# Fitting a minibinder to a DUF6265 protein

Our starting design is a 66-residue minibinder that lays its second helix across the strands of its target, a DUF6265 domain-containing protein from Sphingomonas sp. Every structure and binding effect here is computed, not measured.

Target sequence: MVPGLAMLAAGASSAPTMPGWMSGCWLEQKSANWTEECWTGPRAGQMMGSGRNGHGDQIQSWETMQIERGPDGGLVFYGSVKGGARVAFPMASSGPRDITFANPQHDYPQRIHYWRDGMGLKAEISQIDGSQRYGWTYQRQGAN

Starting binder: GGTLPEQAREAIKEGERDVAASNSMSYVYLQILIQMLYEALEAGDKEEMQAVKDEILATLAKLRAR

Predicted structure:
């Protein structure tokens, strides 16, 4: 075996798996407060997401998101509030049903963590040191 | 002026106005604080109402100073 060829094959096989386990629509309802988040499954190195939150019959904010595989094979989370400029959060770590994205140079949040908990989905944002932590406990919506 | 719940609702209205006028990720923390204050109002949690209301007003001051 030629060492260079083995190194190339091994490098290609190490790319992180896209988090398809986040796909679907997810809702957290806490009295009149609600937050909804939907994701497509992976396709061509991309997942598309949307989020919105509100109080009663009023939407307070919405956002669009993507998870994309970059040229180095790594994953990046992008968030955009109400059509504004995207902010990038490169993947910091991942497992079979969890993924963390981080950008220590961003104002807030600096860390975004998603994981499955039973049939549900959890999300958490914070600063890089874990301060200003806030999270959601979602239940799958629709056809589940 | 006003009761603490009234002050909290006024802070929410003020925060929601600035959130509605912006499409910047710089306002995400303010959005989170508004959610927290709604929760404190629903729970009748006066200590949390006071703390989150104060943080909203401080956050608004920082954002408006930019």
């Amino acid at each position: 075996m030629v060492p260079g060829l083995a190194m190339l094959a091994a490098g290609a096989s190490s790319a992180p798996t896209m988090p398809g386990w986040m796909s679907g629509c997810w809702l957290e309802q806490k009295s009149a407060n609600w937050t909804e988040e939907c994701w497509t499954g992976p396709r061509a190195g991309q997942m598309m997401g949307s989020g919105r939150n509100g109080h009663g019959d009023q939407i307070q904010s919405w956002e669009t998101m993507q998870i994309e595989r970059g040229p180095d094979g790594g994953l990046v989370f992008y968030g955009s509030v109400k059509g504004g400029a995207r902010v990038a959060f490169p993947m910091a770590s991942s497992g079979p049903r969890d993924i963390t994205f981080a950008n220590p140079q961003h104002d807030y949040p600096q860390r975004i963590h998603y994981w499955r908990d039973g049939m549900g989905l959890k999300a958490e944002i914070s600063q890089i040191d874990g301060s200003q932590r806030y999270g959601w406990t979602y239940q799958r919506q629709g056809a589940n | 002026g006003g009761t603490l719940p009234e002050q909290a609702r006024e802070a929410i209205k003020e925060g929601e106005r600035d959130v509605a006028a912006s499409n910047s990720m710089s306002y995400v923390y303010l959005q989170i604080l508004i959610q927290m204050l709604y929760e404190a109002l629903e729970a009748g949690d006066k200590e949390e109402m006071q703390a989150v209301k104060d943080e909203i007003l401080a956050t608004l001051a920082k954002l408006r100073a930019r």

Along that helix, binder Met25 sits against the target's Val81, Val87, Phe89 and His106, and binder Ile32 against its Ile125, Tyr134 and Trp136. The binder's first helix and following loop meet target Lys82. At the edges, binder Glu39 and Arg66 form salt bridges with target Lys30 and Asp107, respectively.

Each step mutates the running best, which for now is this design.

## 1. p.Gln31Glu and p.Gln35Phe

With these two second-helix mutations in place, the binder is predicted to outbind the starting design. Glu31 preserves a hydrogen bond to target Ser61. Phe35 keeps its backbone bond to target Asn33 and trades a hydrogen bond to Tyr134 for packing against the target's Asn33, Trp34, Asn53, Gly54 and Gln60. A flat ring plausibly suits this strand surface, though either mutation could contribute. We carry both forward.

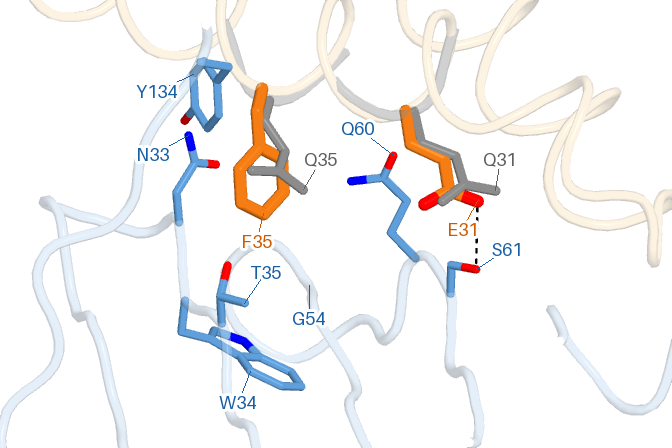
Mutations p.Gln35Phe and p.Gln31Glu near target Asn33, Trp34, Gln60 and Ser61, with old side chains gray, new ones orange and target residues blue. Only one of the repeated predictions is pictured each time, with dashes for its possible hydrogen bonds; the text counts only contacts that most of the models share.

## 2. p.Phe35Gln and p.Tyr38Leu

Predicted binding after this pair is worse than that of the running best. Gln35 offers a hydrogen bond to target Gln60 in place of the ring's broad packing. Leu38, a turn further along, loses tyrosine's contact with target His55 and only grazes Asn33. Removing both rings probably leaves this patch poorly covered.

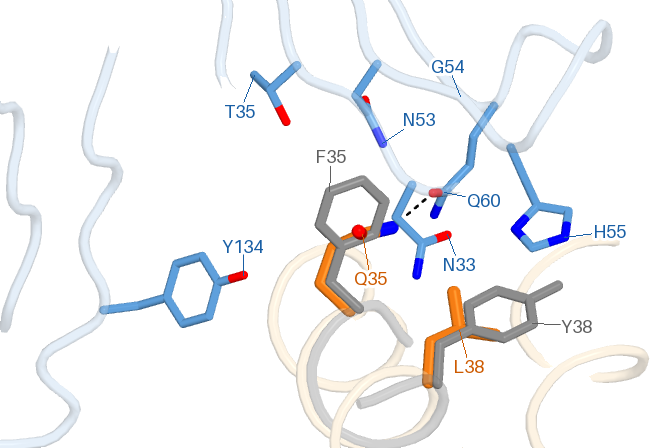
Mutations p.Phe35Gln and p.Tyr38Leu, with target Asn33, His55 and Gln60.

## 3. p.Ile34Trp and p.Tyr38Lys

With these mutations, the modelled binder holds the target far less tightly. Ile34 only brushes target Gln60, and the larger tryptophan finds no lasting partner. Lys38 gives up target His55, while binder Phe35 loses several contacts. The damage seems to spread to the neighbouring packing.

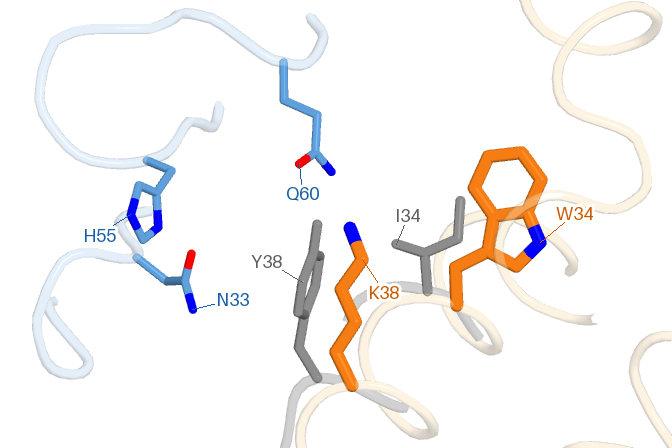
Mutations p.Tyr38Lys and p.Ile34Trp, with target Asn33, His55 and Gln60.

## 4. p.Ala20Arg and p.Phe35Met

This variant is expected to bind about as strongly as the running best, which we keep. In the first helix, arginine skims target Lys82 just as alanine does. Met35 retains the backbone bond to target Asn33 but shifts its packing to Tyr134. A flexible hydrophobic chain may therefore stand in for the ring.

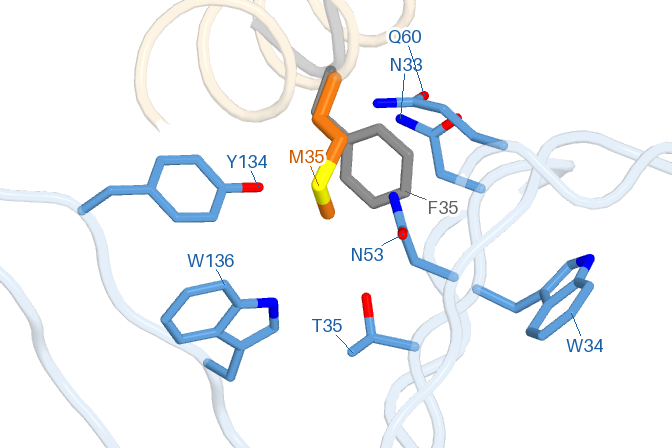
Mutation p.Phe35Met, with target Asn33, Trp34 and Tyr134.

## 5. p.Tyr29Phe and p.Arg66Tyr

In the model, this pair looks like a downgrade. Phe29 rests on the target's Tyr108 and Gln132, as tyrosine does. At the binder's C-terminus, however, neutral Tyr66 cannot replace the salt bridge to target Asp107. That is a likely cost, although binder Glu39 also loses its hydrogen bond to target Tyr134.

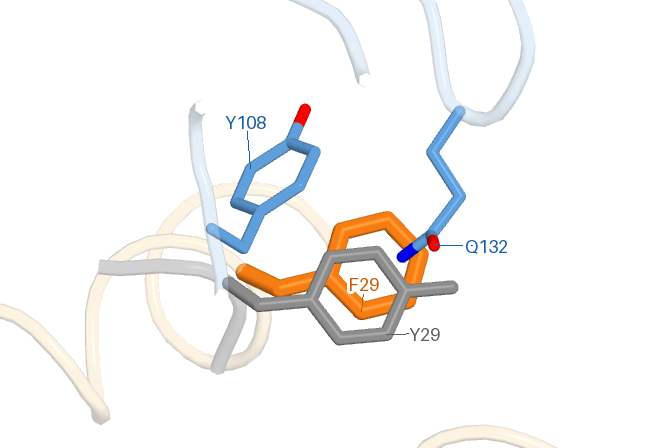
Mutation p.Tyr29Phe, with target Tyr108 and Gln132.

## 6. p.Glu31Gln and p.Phe35Trp

The prediction is that these mutations weaken binding. Residue 31 switches its hydrogen bond from target Ser61 to Gln60. Trp35 reaches the target's Tyr134 and Trp136 and bonds to Gln60, but stops packing against Asn33, Trp34 and Gly54. The larger ring may fit less well, though we cannot separate that from the lost charge.

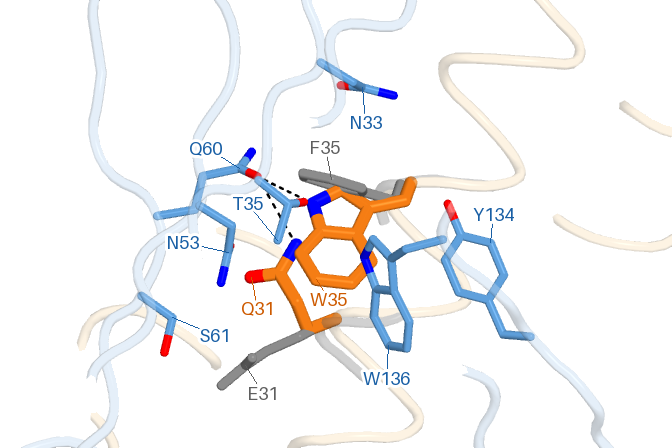
Mutations p.Phe35Trp and p.Glu31Gln, with target Asn33, Gln60, Ser61 and Trp136.

## 7. p.Val19Glu and p.Ala20Asp

With these first-helix mutations in place, the binder is predicted to fall far short of the running best. Neither acid makes a stable contact, and binder residues 19, 22 and 23 all release target Lys82. That lysine pairs with binder Glu16 and Glu31 instead. The new salt bridges apparently cannot replace the backbone bonds and packing.

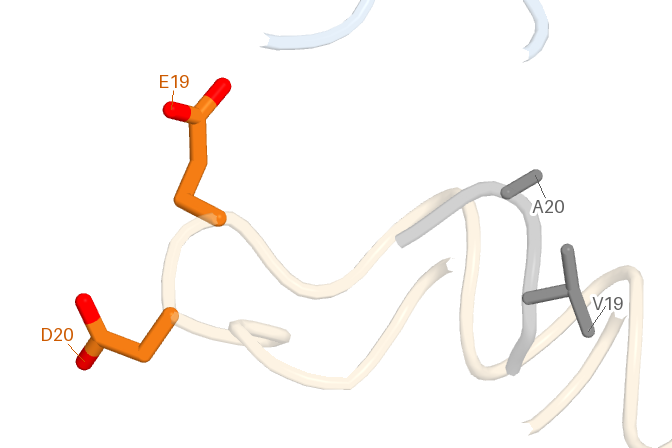
Mutations p.Val19Glu and p.Ala20Asp, with the old binder laid onto the new pose and no target residue near enough to draw.

## 8. p.Met25Leu and p.Val28Phe

Computed binding after this pair is worse than that of the running best. Met25 spans the target's Gly79, Val81, Val87, Phe89 and His106, whereas branched leucine reaches only the valines. Phe28 keeps valine's contact with target Tyr108 and adds Pro109 and Ile125, but binder Glu31 now lies near target Glu63. Lost reach and charge repulsion could both matter.

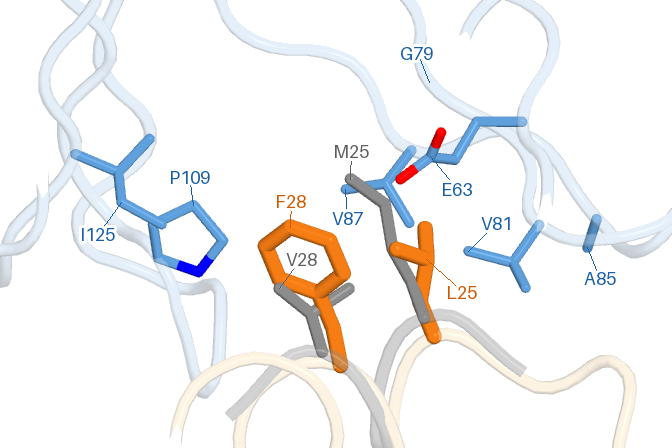
Mutations p.Met25Leu and p.Val28Phe, with target Val81, Val87, Pro109 and Ile125.

## 9. p.Tyr29Met and p.Ile32Val

With these mutations, the binder is predicted to hold the target about as tightly, so the running best stands. Met29 preserves tyrosine's packing against the target's Tyr108 and Gln132. The smaller Val32 keeps target Tyr134 while losing Ile125 and Trp136, suggesting that those two contacts are dispensable.

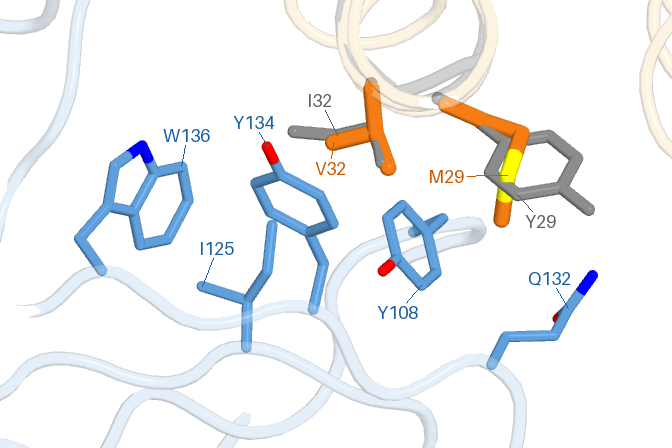
Mutations p.Ile32Val and p.Tyr29Met, with target Tyr108, Ile125, Gln132 and Tyr134.

## 10. p.Met25Ile and p.Arg66His

This variant is expected to bind less strongly than the running best. Like leucine, Ile25 touches only the target's Val81 and Val87. His66, shorter than arginine and usually neutral, loses the bridge to target Asp107. Either loss could explain the decline.

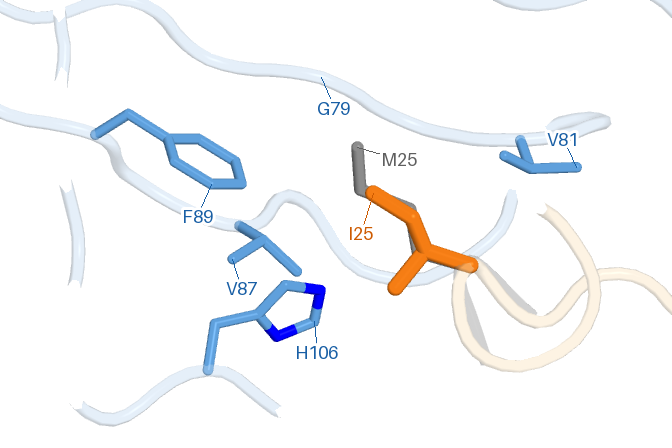
Mutation p.Met25Ile, with target Val81, Val87, Phe89 and His106.

## 11. p.Ala20Tyr and p.Met25Ile

This combination models as a downgrade. Tyr20 gains packing against the target's Gln58 and Gln60, while binder Asn23 loses target Gly84. Ile25 now reaches target His106 as well as the valines, but still misses Gly79 and Phe89. The recurring pattern suggests that this patch prefers methionine's long, unbranched chain.

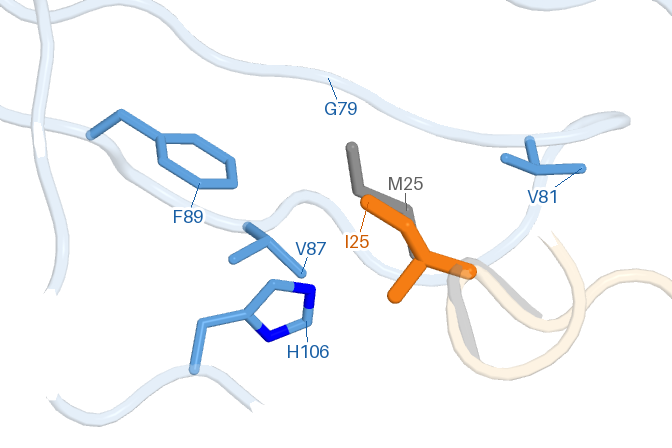
Mutation p.Met25Ile, with target Gly79, Val81, Phe89 and His106.

## 12. p.Ala20Leu and p.Asn23Gln

The forecast for this pair is much weaker binding. Leu20 finds no consistent partner, and Gln23, in the loop between the helices, leaves the target's Lys82 and Gly84 to graze Asp107. Backbone bonds from binder Val19 and Ser22 to Lys82 vanish, as does binder Arg66's salt bridge. This corner may have little room for longer side chains.

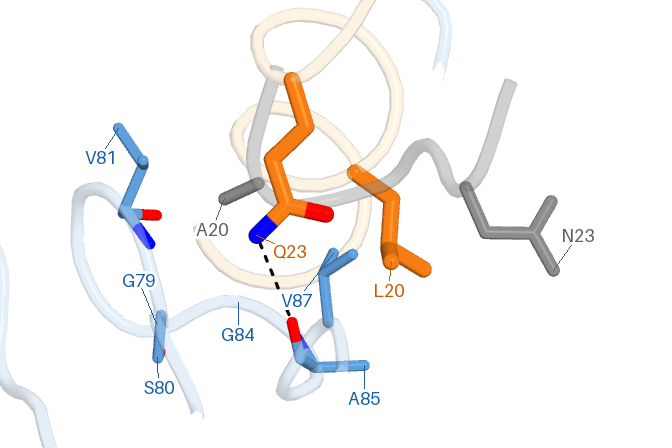
Mutations p.Asn23Gln and p.Ala20Leu near target Val81 and Gly84, with the old binder laid onto the new pose.

## 13. p.Tyr29Thr and p.Phe35Tyr

With these in place, the modelled binder badly underperforms the running best. Tyr35 keeps phenylalanine's contacts and adds hydrogen bonds to the target backbone at Trp34 and Gly54. Short Thr29, however, loses target Gln132 and scarcely reaches Tyr108, while binder Ile32 and Glu39 also shed contacts. Threonine is the likelier culprit, though burying a new hydroxyl can cost something too.

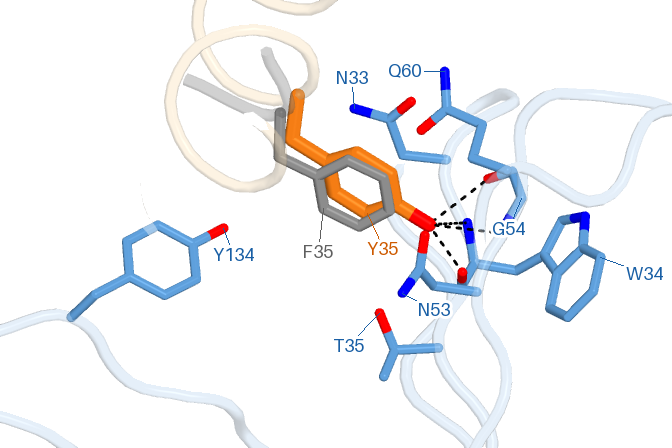
Mutation p.Phe35Tyr, with target Asn33, Trp34 and Gly54.

## 14. p.Glu16Gln and p.Ile32Val

Predicted binding after these mutations is better than that of the running best, and we keep both. In the first helix, Glu16 has no lasting contact in the running best, and neutral Gln16 just brushes target Gln60. Val32 again keeps only target Tyr134. Elsewhere, binder Glu31 and Ile34 gain contacts with target Gln60, and binder Glu39 packs against target Lys30. The helix may settle better, but the contacts do not clearly explain the gain.

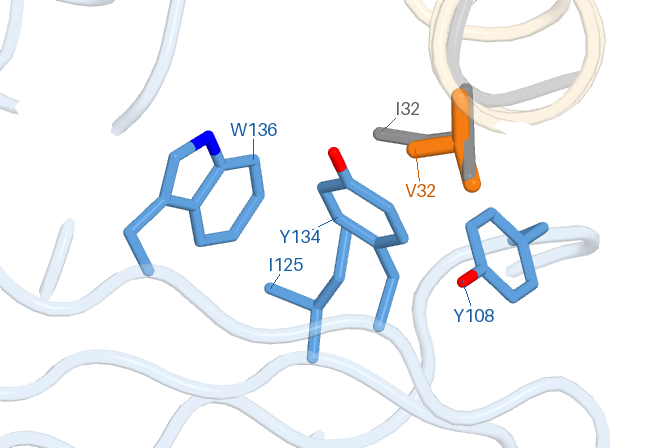
Mutation p.Ile32Val, with target Ile125, Tyr134 and Trp136.

## 15. p.Phe35Ser and p.Arg66Gln

With this pair, the binder is computed to hold the target less tightly. Tiny Ser35 keeps the backbone bond to target Asn33 but none of the ring's packing, and uncharged Gln66 loses target Asp107. Both losses plausibly contribute.

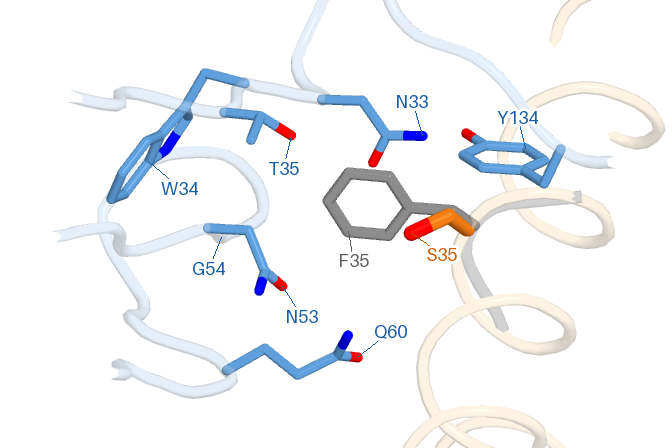
Mutation p.Phe35Ser, with target Asn33, Trp34, Asn53 and Gln60.

## 16. p.Gly1Met and p.Ser24Glu

This variant is predicted to bind far less strongly than the running best. The binder's N-terminal residue makes no stable contact either way. In the loop, Ser24 only skims target Val81, whereas Glu24 presses against Val81 and Lys82. Binder residues 19, 22 and 23 lose their hold on that lysine, suggesting that glutamate disrupts the arrangement.

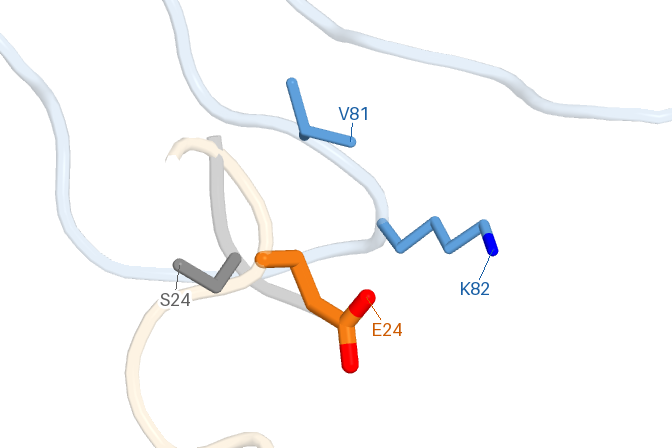
Mutation p.Ser24Glu, with target Val81 and Lys82.

## What this target wants

The overall best comes from step 14 and carries p.Glu16Gln, p.Gln31Glu, p.Ile32Val and p.Gln35Phe. It is predicted to bind far better than the start, with a confidently modelled interface.

Final binder: GGTLPEQAREAIKEGQRDVAASNSMSYVYLEVLIFMLYEALEAGDKEEMQAVKDEILATLAKLRAR

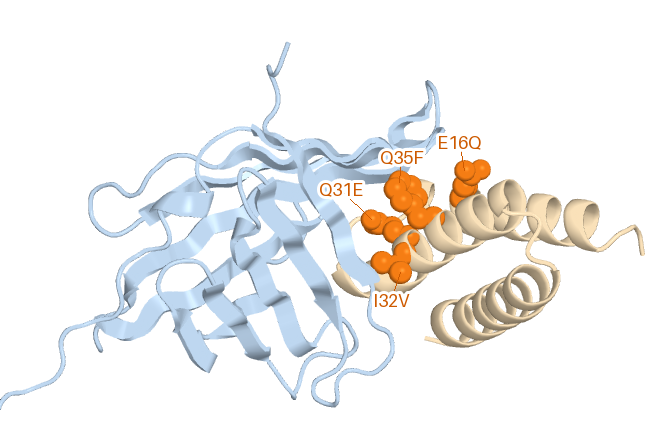
The final complex, with the target pale blue, the binder pale orange and side chains that differ from the start as orange spheres.

Because the mutations come in pairs, individual preferences remain inferences. The predictions favor a largely hydrophobic second helix: methionine at 25 reaching target Phe89, a sizeable side chain at 29 against target Tyr108 and Gln132, and valine or isoleucine at 32 on target Tyr134. They favor phenylalanine at 35, with methionine a possible substitute, and tyrosine at 38 against target His55.

Around that core, they favor keeping binder Glu31 by target Ser61, binder Glu39 by target Lys30 and binder Arg66 by target Asp107, with neutral glutamine at binder position 16.

They disfavor branching at 25, short polar residues at 29 or 35, and loss of the positive charge at 66. Above all, they favor leaving the binder's backbone bonds and Asn23 packing at target Lys82 intact. Acids placed near that lysine look attractive, yet every variant that breaks this arrangement is predicted to bind far worse.